Scientist: The target is a DUF2442 domain-containing protein from Rhodospirillales.

Target sequence: MRTPRIKSVTTLPGFKLRLEWDVGQISVVDIADIIDRYEIFAPIRENPARFDQVTIGEYGYDLHWSDLMEIPCTQLWQRSQVQAAE

Starting minibinder, our first working design: SKMKVLKLLEAMRKVASDFFKKYGEDEEVKDEVHDLYRDINEMLGNFKIEVLSGGKISEVLTEDQINNILDRYERLHKKLPDVSMDKLYKVLSQ

Predicted structure:
Amino acid sequence: MRTPRIKSVTTLPGFKLRLEWDVGQISVVDIADIIDRYEIFAPIRENPARFDQVTIGEYGYDLHWSDLMEIPCTQLWQRSQVQAAE
Amino acid sequence: SKMKVLKLLEAMRKVASDFFKKYGEDEEVKDEVHDLYRDINEMLGNFKIEVLSGGKISEVLTEDQINNILDRYERLHKKLPDVSMDKLYKVLSQ
Repeated sequence: MRTPRIKSVTTLPGFKLRLEWDVGQISVVDIADIIDRYEIFAPIRENPARFDQVTIGEYGYDLHWSDLMEIPCTQLWQRSQVQAAE
Repeated sequence: SKMKVLKLLEAMRKVASDFFKKYGEDEEVKDEVHDLYRDINEMLGNFKIEVLSGGKISEVLTEDQINNILDRYERLHKKLPDVSMDKLYKVLSQ
């Protein structure tokens, strides 16, 4: 199965994302490590309320906070599969 | 340079979006069009996360990967010539 597209997103405490995929699956994905580690996400670390301003990118293939702050759906899907198996 | 590669990847995503807008529902080509957009979006997103945070371009992206995806654009354009490649050619000429 090809990586599905994101249909909806809801933010949760602790830099978690509740995602509905276009194949009907629902996942909770933790991205706190990404927010904490990478320089481009500094605006969210400095103002955590910005995390809630996420939007779904074109055609559902990424999540987007700004021109530079985006995460491709392939990484989110991979995390949803790994984190569920743990 | 990082900014030159960023401009190239962004131009690629814009052209892939143009293919998607016209052919995203076309049963003959929609899979190839969707795959192209997903792949360039992954490349560009990973570039932004890793390289703009201080990583090396060579650890995220190889010249072979760039050449391979450019070949996919050219092959798709040959099938679907009414989608303009000018946004991409302009950046390549710089």

Where is the site?

Colleague: It spans target strands around D62 and E70, a helix bearing T74, and loops carrying R2, Y38, Y59 and Y61. The binder's first two helices face it. Structures and binding effects here are computed, not measured, and may be mistaken.

Scientist: Is H34R, D35Y and K48R a stronger binder, a weaker one, or unchanged?

Colleague: Much weaker, by prediction. Originally, H34 hydrogen-bonds to target Y61, while D35 and K48 form salt bridges with target R2 and E70. The variant can't be placed reliably, so its contacts are unknown.

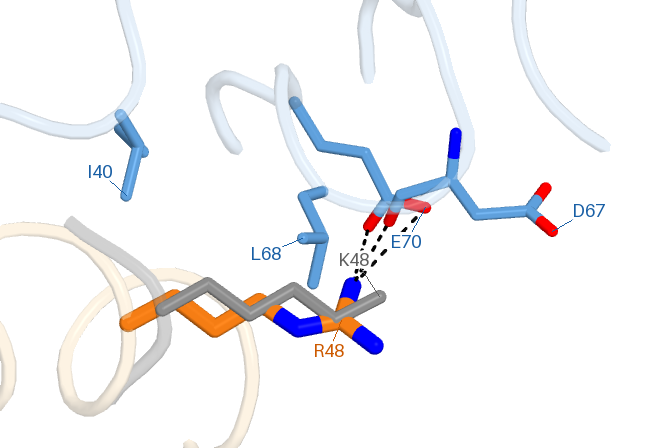
K48R (old side chain gray, new orange) beside target D67, L68 and E70 (blue). Here and below, any dashes link polar atoms that lie close in one sampled model; only those that persist from model to model count as bonds in the text.

Scientist: With F20L, N41T and K48M, do we lose affinity?

Colleague: Yes, predicted affinity falls sharply. L20 loses contact with target Y61, and T41 loses the hydrogen bond to its backbone. M48 still lies against target L68 and E70, but lacks lysine's salt bridge and its bond to the target's D67 backbone.

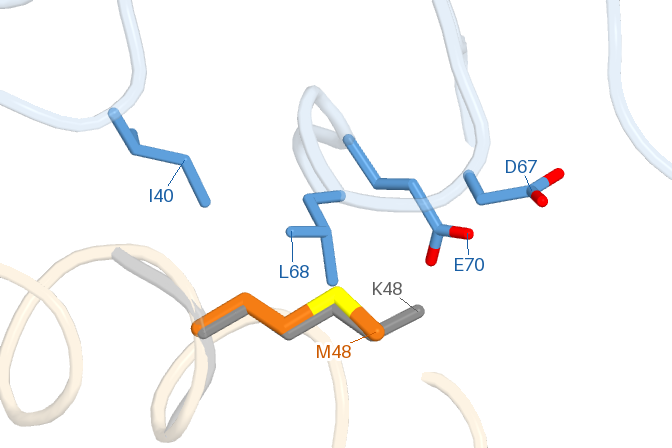
K48M beside target D67, L68 and E70.

Scientist: Does E42Y with K48F bind more tightly than the working design?

Colleague: No, far less tightly in the model. E42 normally hydrogen-bonds to target T74, and phenylalanine can't supply K48's charge. Either might matter, but the placement is too uncertain to tell.

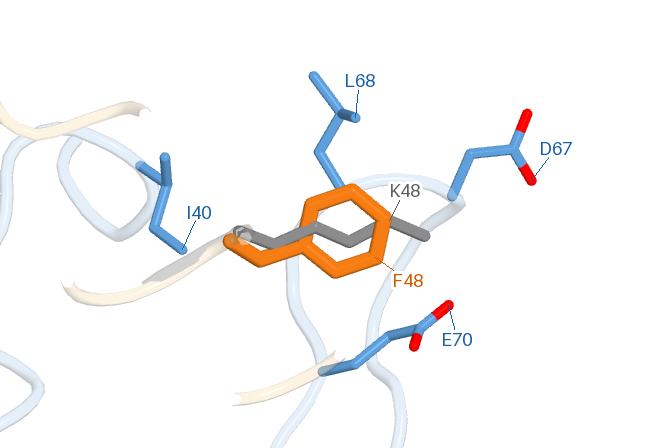
K48F beside target D67, L68 and E70.

Scientist: If built, would F20W with N41T beat the working design?

Colleague: Probably not; they're predicted to be even. W20 keeps target Y59 and Y61 and reaches R5, perhaps offsetting T41's lost hydrogen bond. Since N41T is tolerated here, suspicion for the earlier drop shifts toward F20L or K48M.

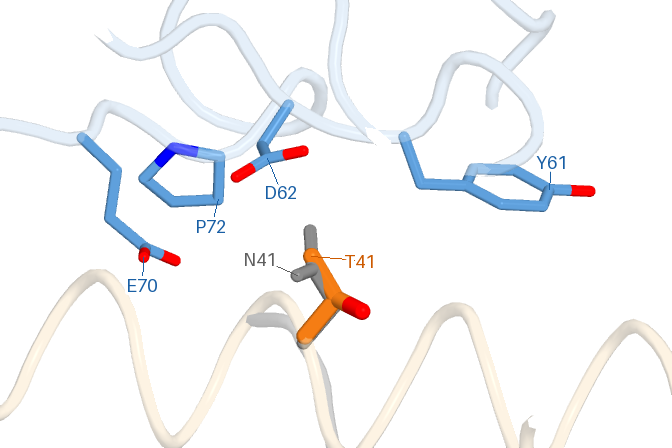
N41T beside target Y61 and D62.

Scientist: Should S17T with R38F bind worse?

Colleague: Yes, far worse, as modelled. On the first helix, T17 gives up serine's hydrogen bonds to target E58 and Y59. That may outweigh F38 touching more of the target and removing a positive charge near target R2.

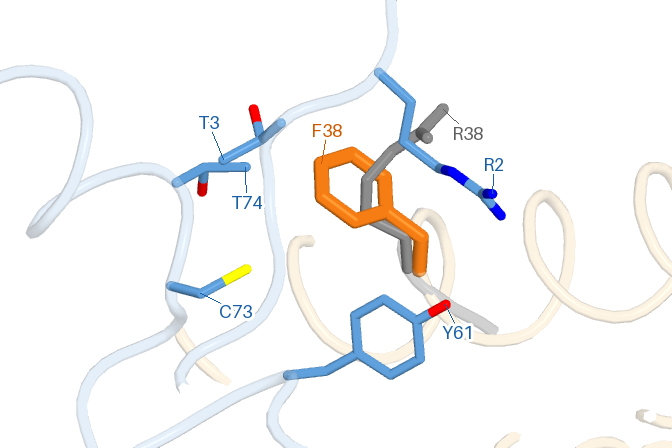
R38F beside target R2, T3, Y61 and T74.

Scientist: Which bin for Y37F, E42D and I49V: stronger, weaker or unchanged?

Colleague: Predicted weaker. F37 lacks the hydroxyl that bonded to target E58, and the smaller V49 trades target I71 for I40. D42 keeps its bond to target T74, so the other two look likelier causes.

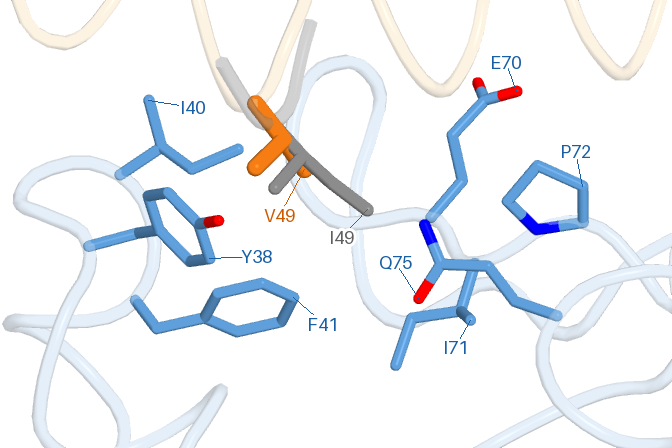
I49V beside target Y38, I40 and I71.

Scientist: Do D35Y and E42N cost affinity?

Colleague: Yes, computed affinity drops. Y35 swaps the salt bridge with target R2 for a bond to the target's M1 backbone. N42 still bonds to target T74, with less surface contact. Losing negative charge near R2 may hurt.

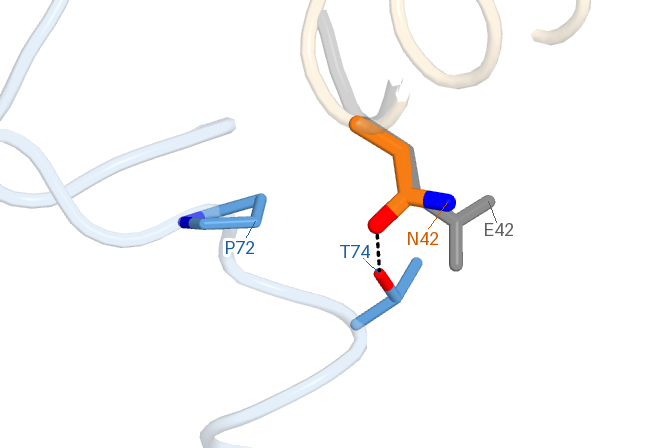
E42N beside target P72 and T74.

Scientist: Do Y37W, N41D and I49F tighten binding?

Colleague: No, they're predicted to loosen it greatly. F49 reaches more of the hydrophobic patch around target Y38 and I71, but W37 loses the bond to target E58. D41 puts an acid beside target D62 and E70, where repulsion is plausible.

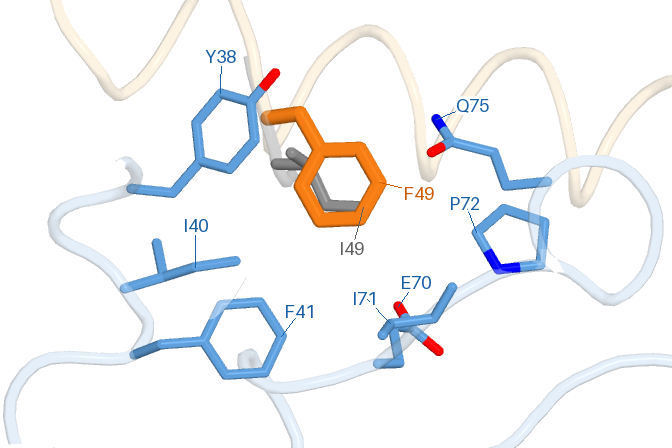
I49F beside target Y38, I40, F41 and I71.

Scientist: Would S17A with Y37D outdo the working design?

Colleague: Probably not; it's expected to fall far short. Both remove hydroxyls that bond to target E58, and aspartate might repel that residue. No dependable arrangement emerges to check this.

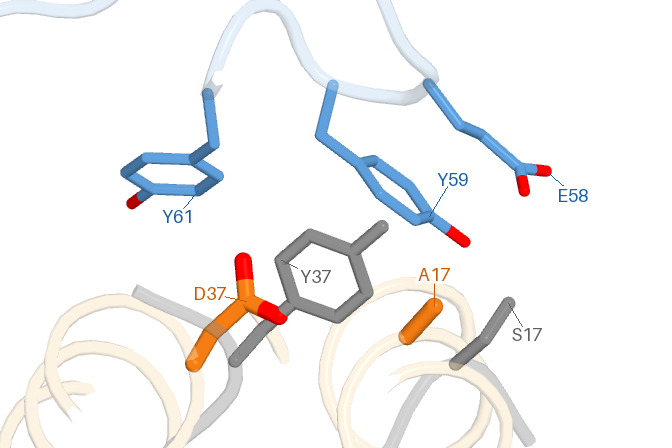
Y37D and S17A beside target E58, Y59 and Y61.

Scientist: Should we expect worse binding from K21G, R38E and T62S?

Colleague: No, it's predicted to bind better, and becomes the working design. Binder R38 sat near the like-charged target R2. E38 removes that repulsion, hydrogen-bonds to target T3 and keeps contact with Y61 and T74. Binder position 21 only grazes the target and 62 makes no lasting contact, so R38E is the likeliest cause, though not tested alone.

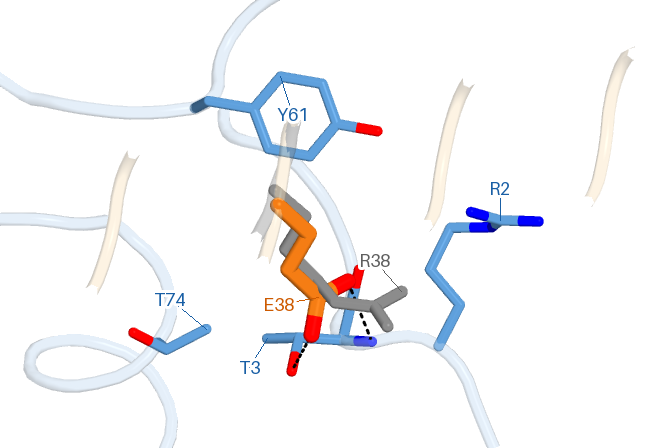
R38E beside target R2, T3, Y61 and T74.

Scientist: Stronger, weaker or unchanged for G21A, E38P and N41G?

Colleague: Weaker, in the prediction. P38 loses the bonds to target T3, and G41 loses touch with target Y61, while A21 stays peripheral. Proline and glycine may also destabilize the second helix.

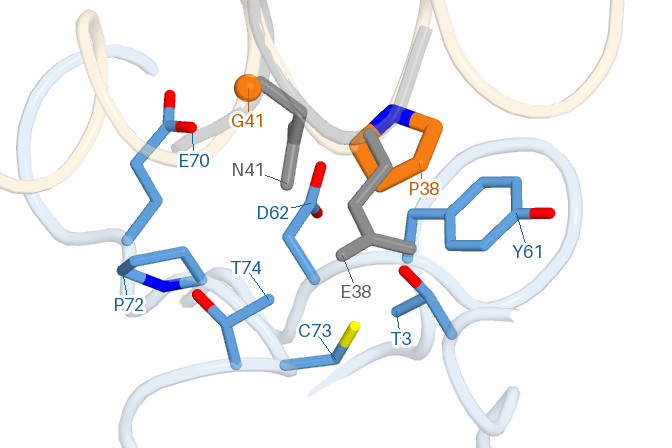
E38P and N41G beside target T3, Y61 and T74.

Scientist: Do we give up affinity with K48M and S53K?

Colleague: Yes, a great deal, as computed. Methionine removes the charge facing target E70, and lysine replaces a small serine bonded to the target's E39 and I40 backbone. Crowding is possible, but the variant's placement is unreliable.

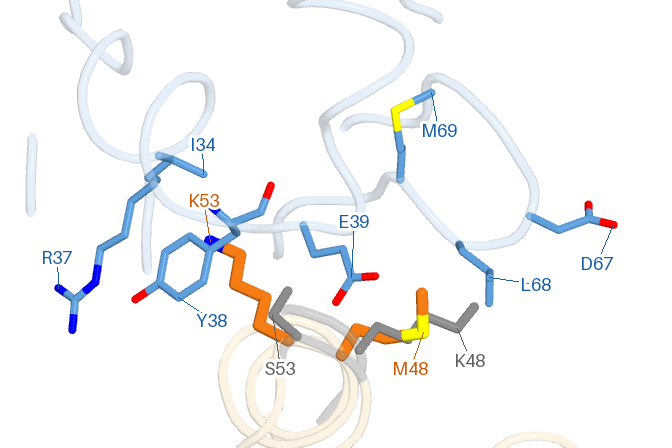
K48M and S53K laid onto the earlier design's pose, beside target Y38, E39, D67 and L68.

Scientist: Is binding tighter with F20W, N41L and E50M?

Colleague: No, it's modelled as looser. W20 gains a hydrogen bond to target Y61, but L41 loses one, and M50 abandons target Y38. Tryptophan was tolerated before, which points toward the other substitutions.

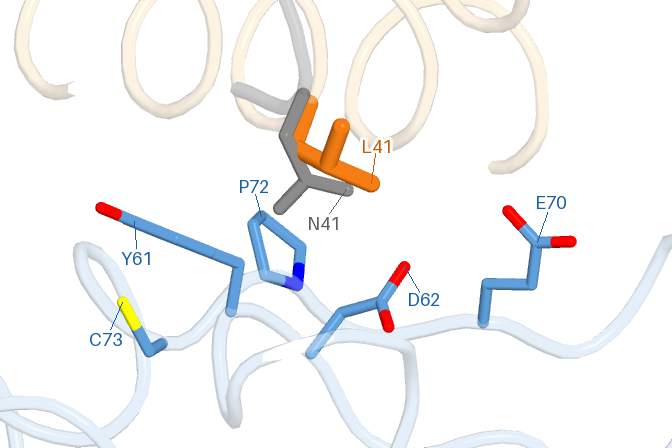
N41L beside target Y61 and D62.

Scientist: Would Y37M with L88I come out ahead?

Colleague: Most likely, yes, by prediction, and it becomes the working design. M37 rests against target Y61 but loses E58 and Y59, while I88, in the fourth helix, has no lasting target contact. Binder N41 also loses its hydrogen bond. The contacts don't explain this gain.

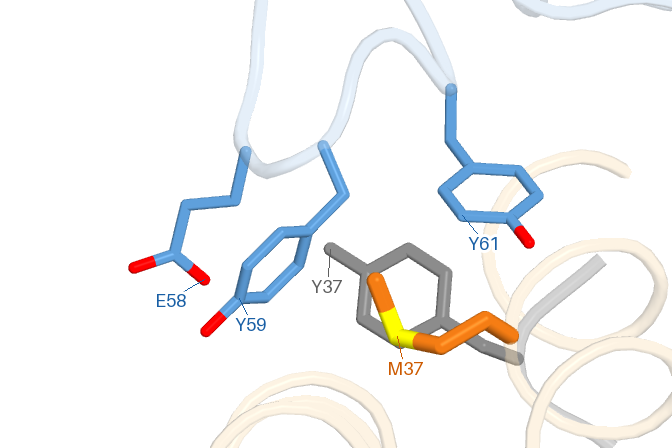
Y37M beside target E58, Y59 and Y61.

Scientist: Should D35W with G45W bind worse?

Colleague: No, it's predicted about the same, so we keep the working design. W45 covers target Y38, F41 and I71, which glycine didn't reach. But W35 has no stable contact, and binder D31 loses its salt bridge with target R2. The effects may cancel.

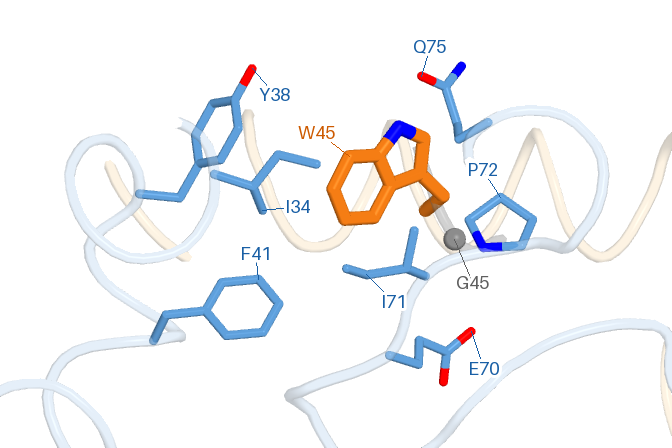
G45W beside target Y38, F41, I71 and P72.

Scientist: How would you sort G55A with Y73H?

Colleague: As a predicted stronger binder, and the new working design. Neither the loop position 55 nor the third helix's position 73 consistently touches the target. Binder L52 regains contact with target L68, so the effect may be indirect.

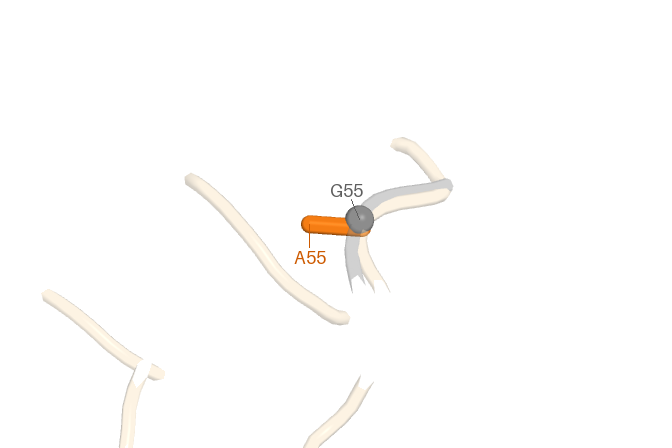
G55A, with no target residue close enough to draw.

Scientist: Do L6M and N46Q lose affinity?

Colleague: No, predicted affinity holds about level, and neither is carried forward. M6 settles against target L68, which leucine only brushed, while Q46 remains marginal near target Q75.

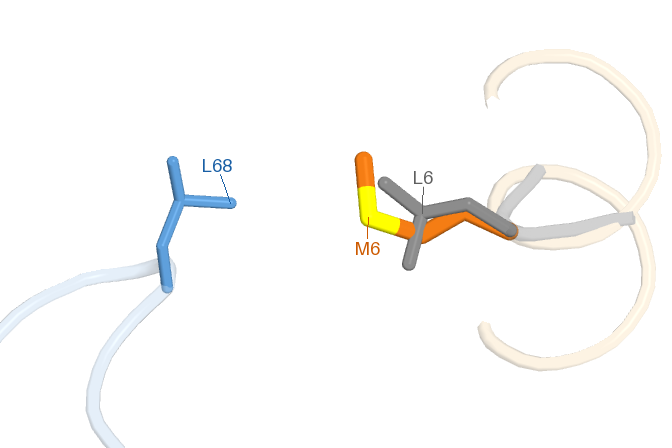
L6M beside target L68.

Scientist: Which design is best overall?

Colleague: The one carrying K21G, Y37M, R38E, G55A, T62S, Y73H and L88I, predicted to bind far better than the start.

Final sequence: SKMKVLKLLEAMRKVASDFFGKYGEDEEVKDEVHDLMEDINEMLGNFKIEVLSGAKISEVLSEDQINNILDRHERLHKKLPDVSMDKIYKVLSQ

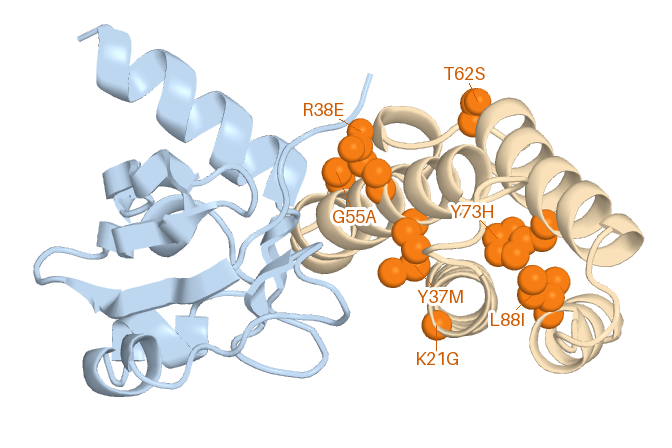
The final complex, with the target pale blue, the binder pale orange and side chains that differ from the start as orange spheres.

Scientist: What does this target want from a binder?

Colleague: The predictions favor matched charges around a hydrophobic contact, though substitutions came in groups, so individual roles are inferred. Binder D31, D35, E38 and E42 offer acids to target R2, T3 and T74. Binder R13 and K48 offer positive charge to target E70, and every design replacing K48, even with arginine, fares far worse in the model.

Target Y59 and Y61 suit an aromatic at binder position 20, with methionine at 37 against Y61. Around target Y38, the predictions favor binder I49 and E50, and at binder 17 and 53, small hydrogen-bonding serines.

They argue against positive charge at binder 38, an acid at 37 or 41, and helix breakers mid-interface. Extra bulk that adds contacts brings no predicted gain when polar interactions are lost alongside it.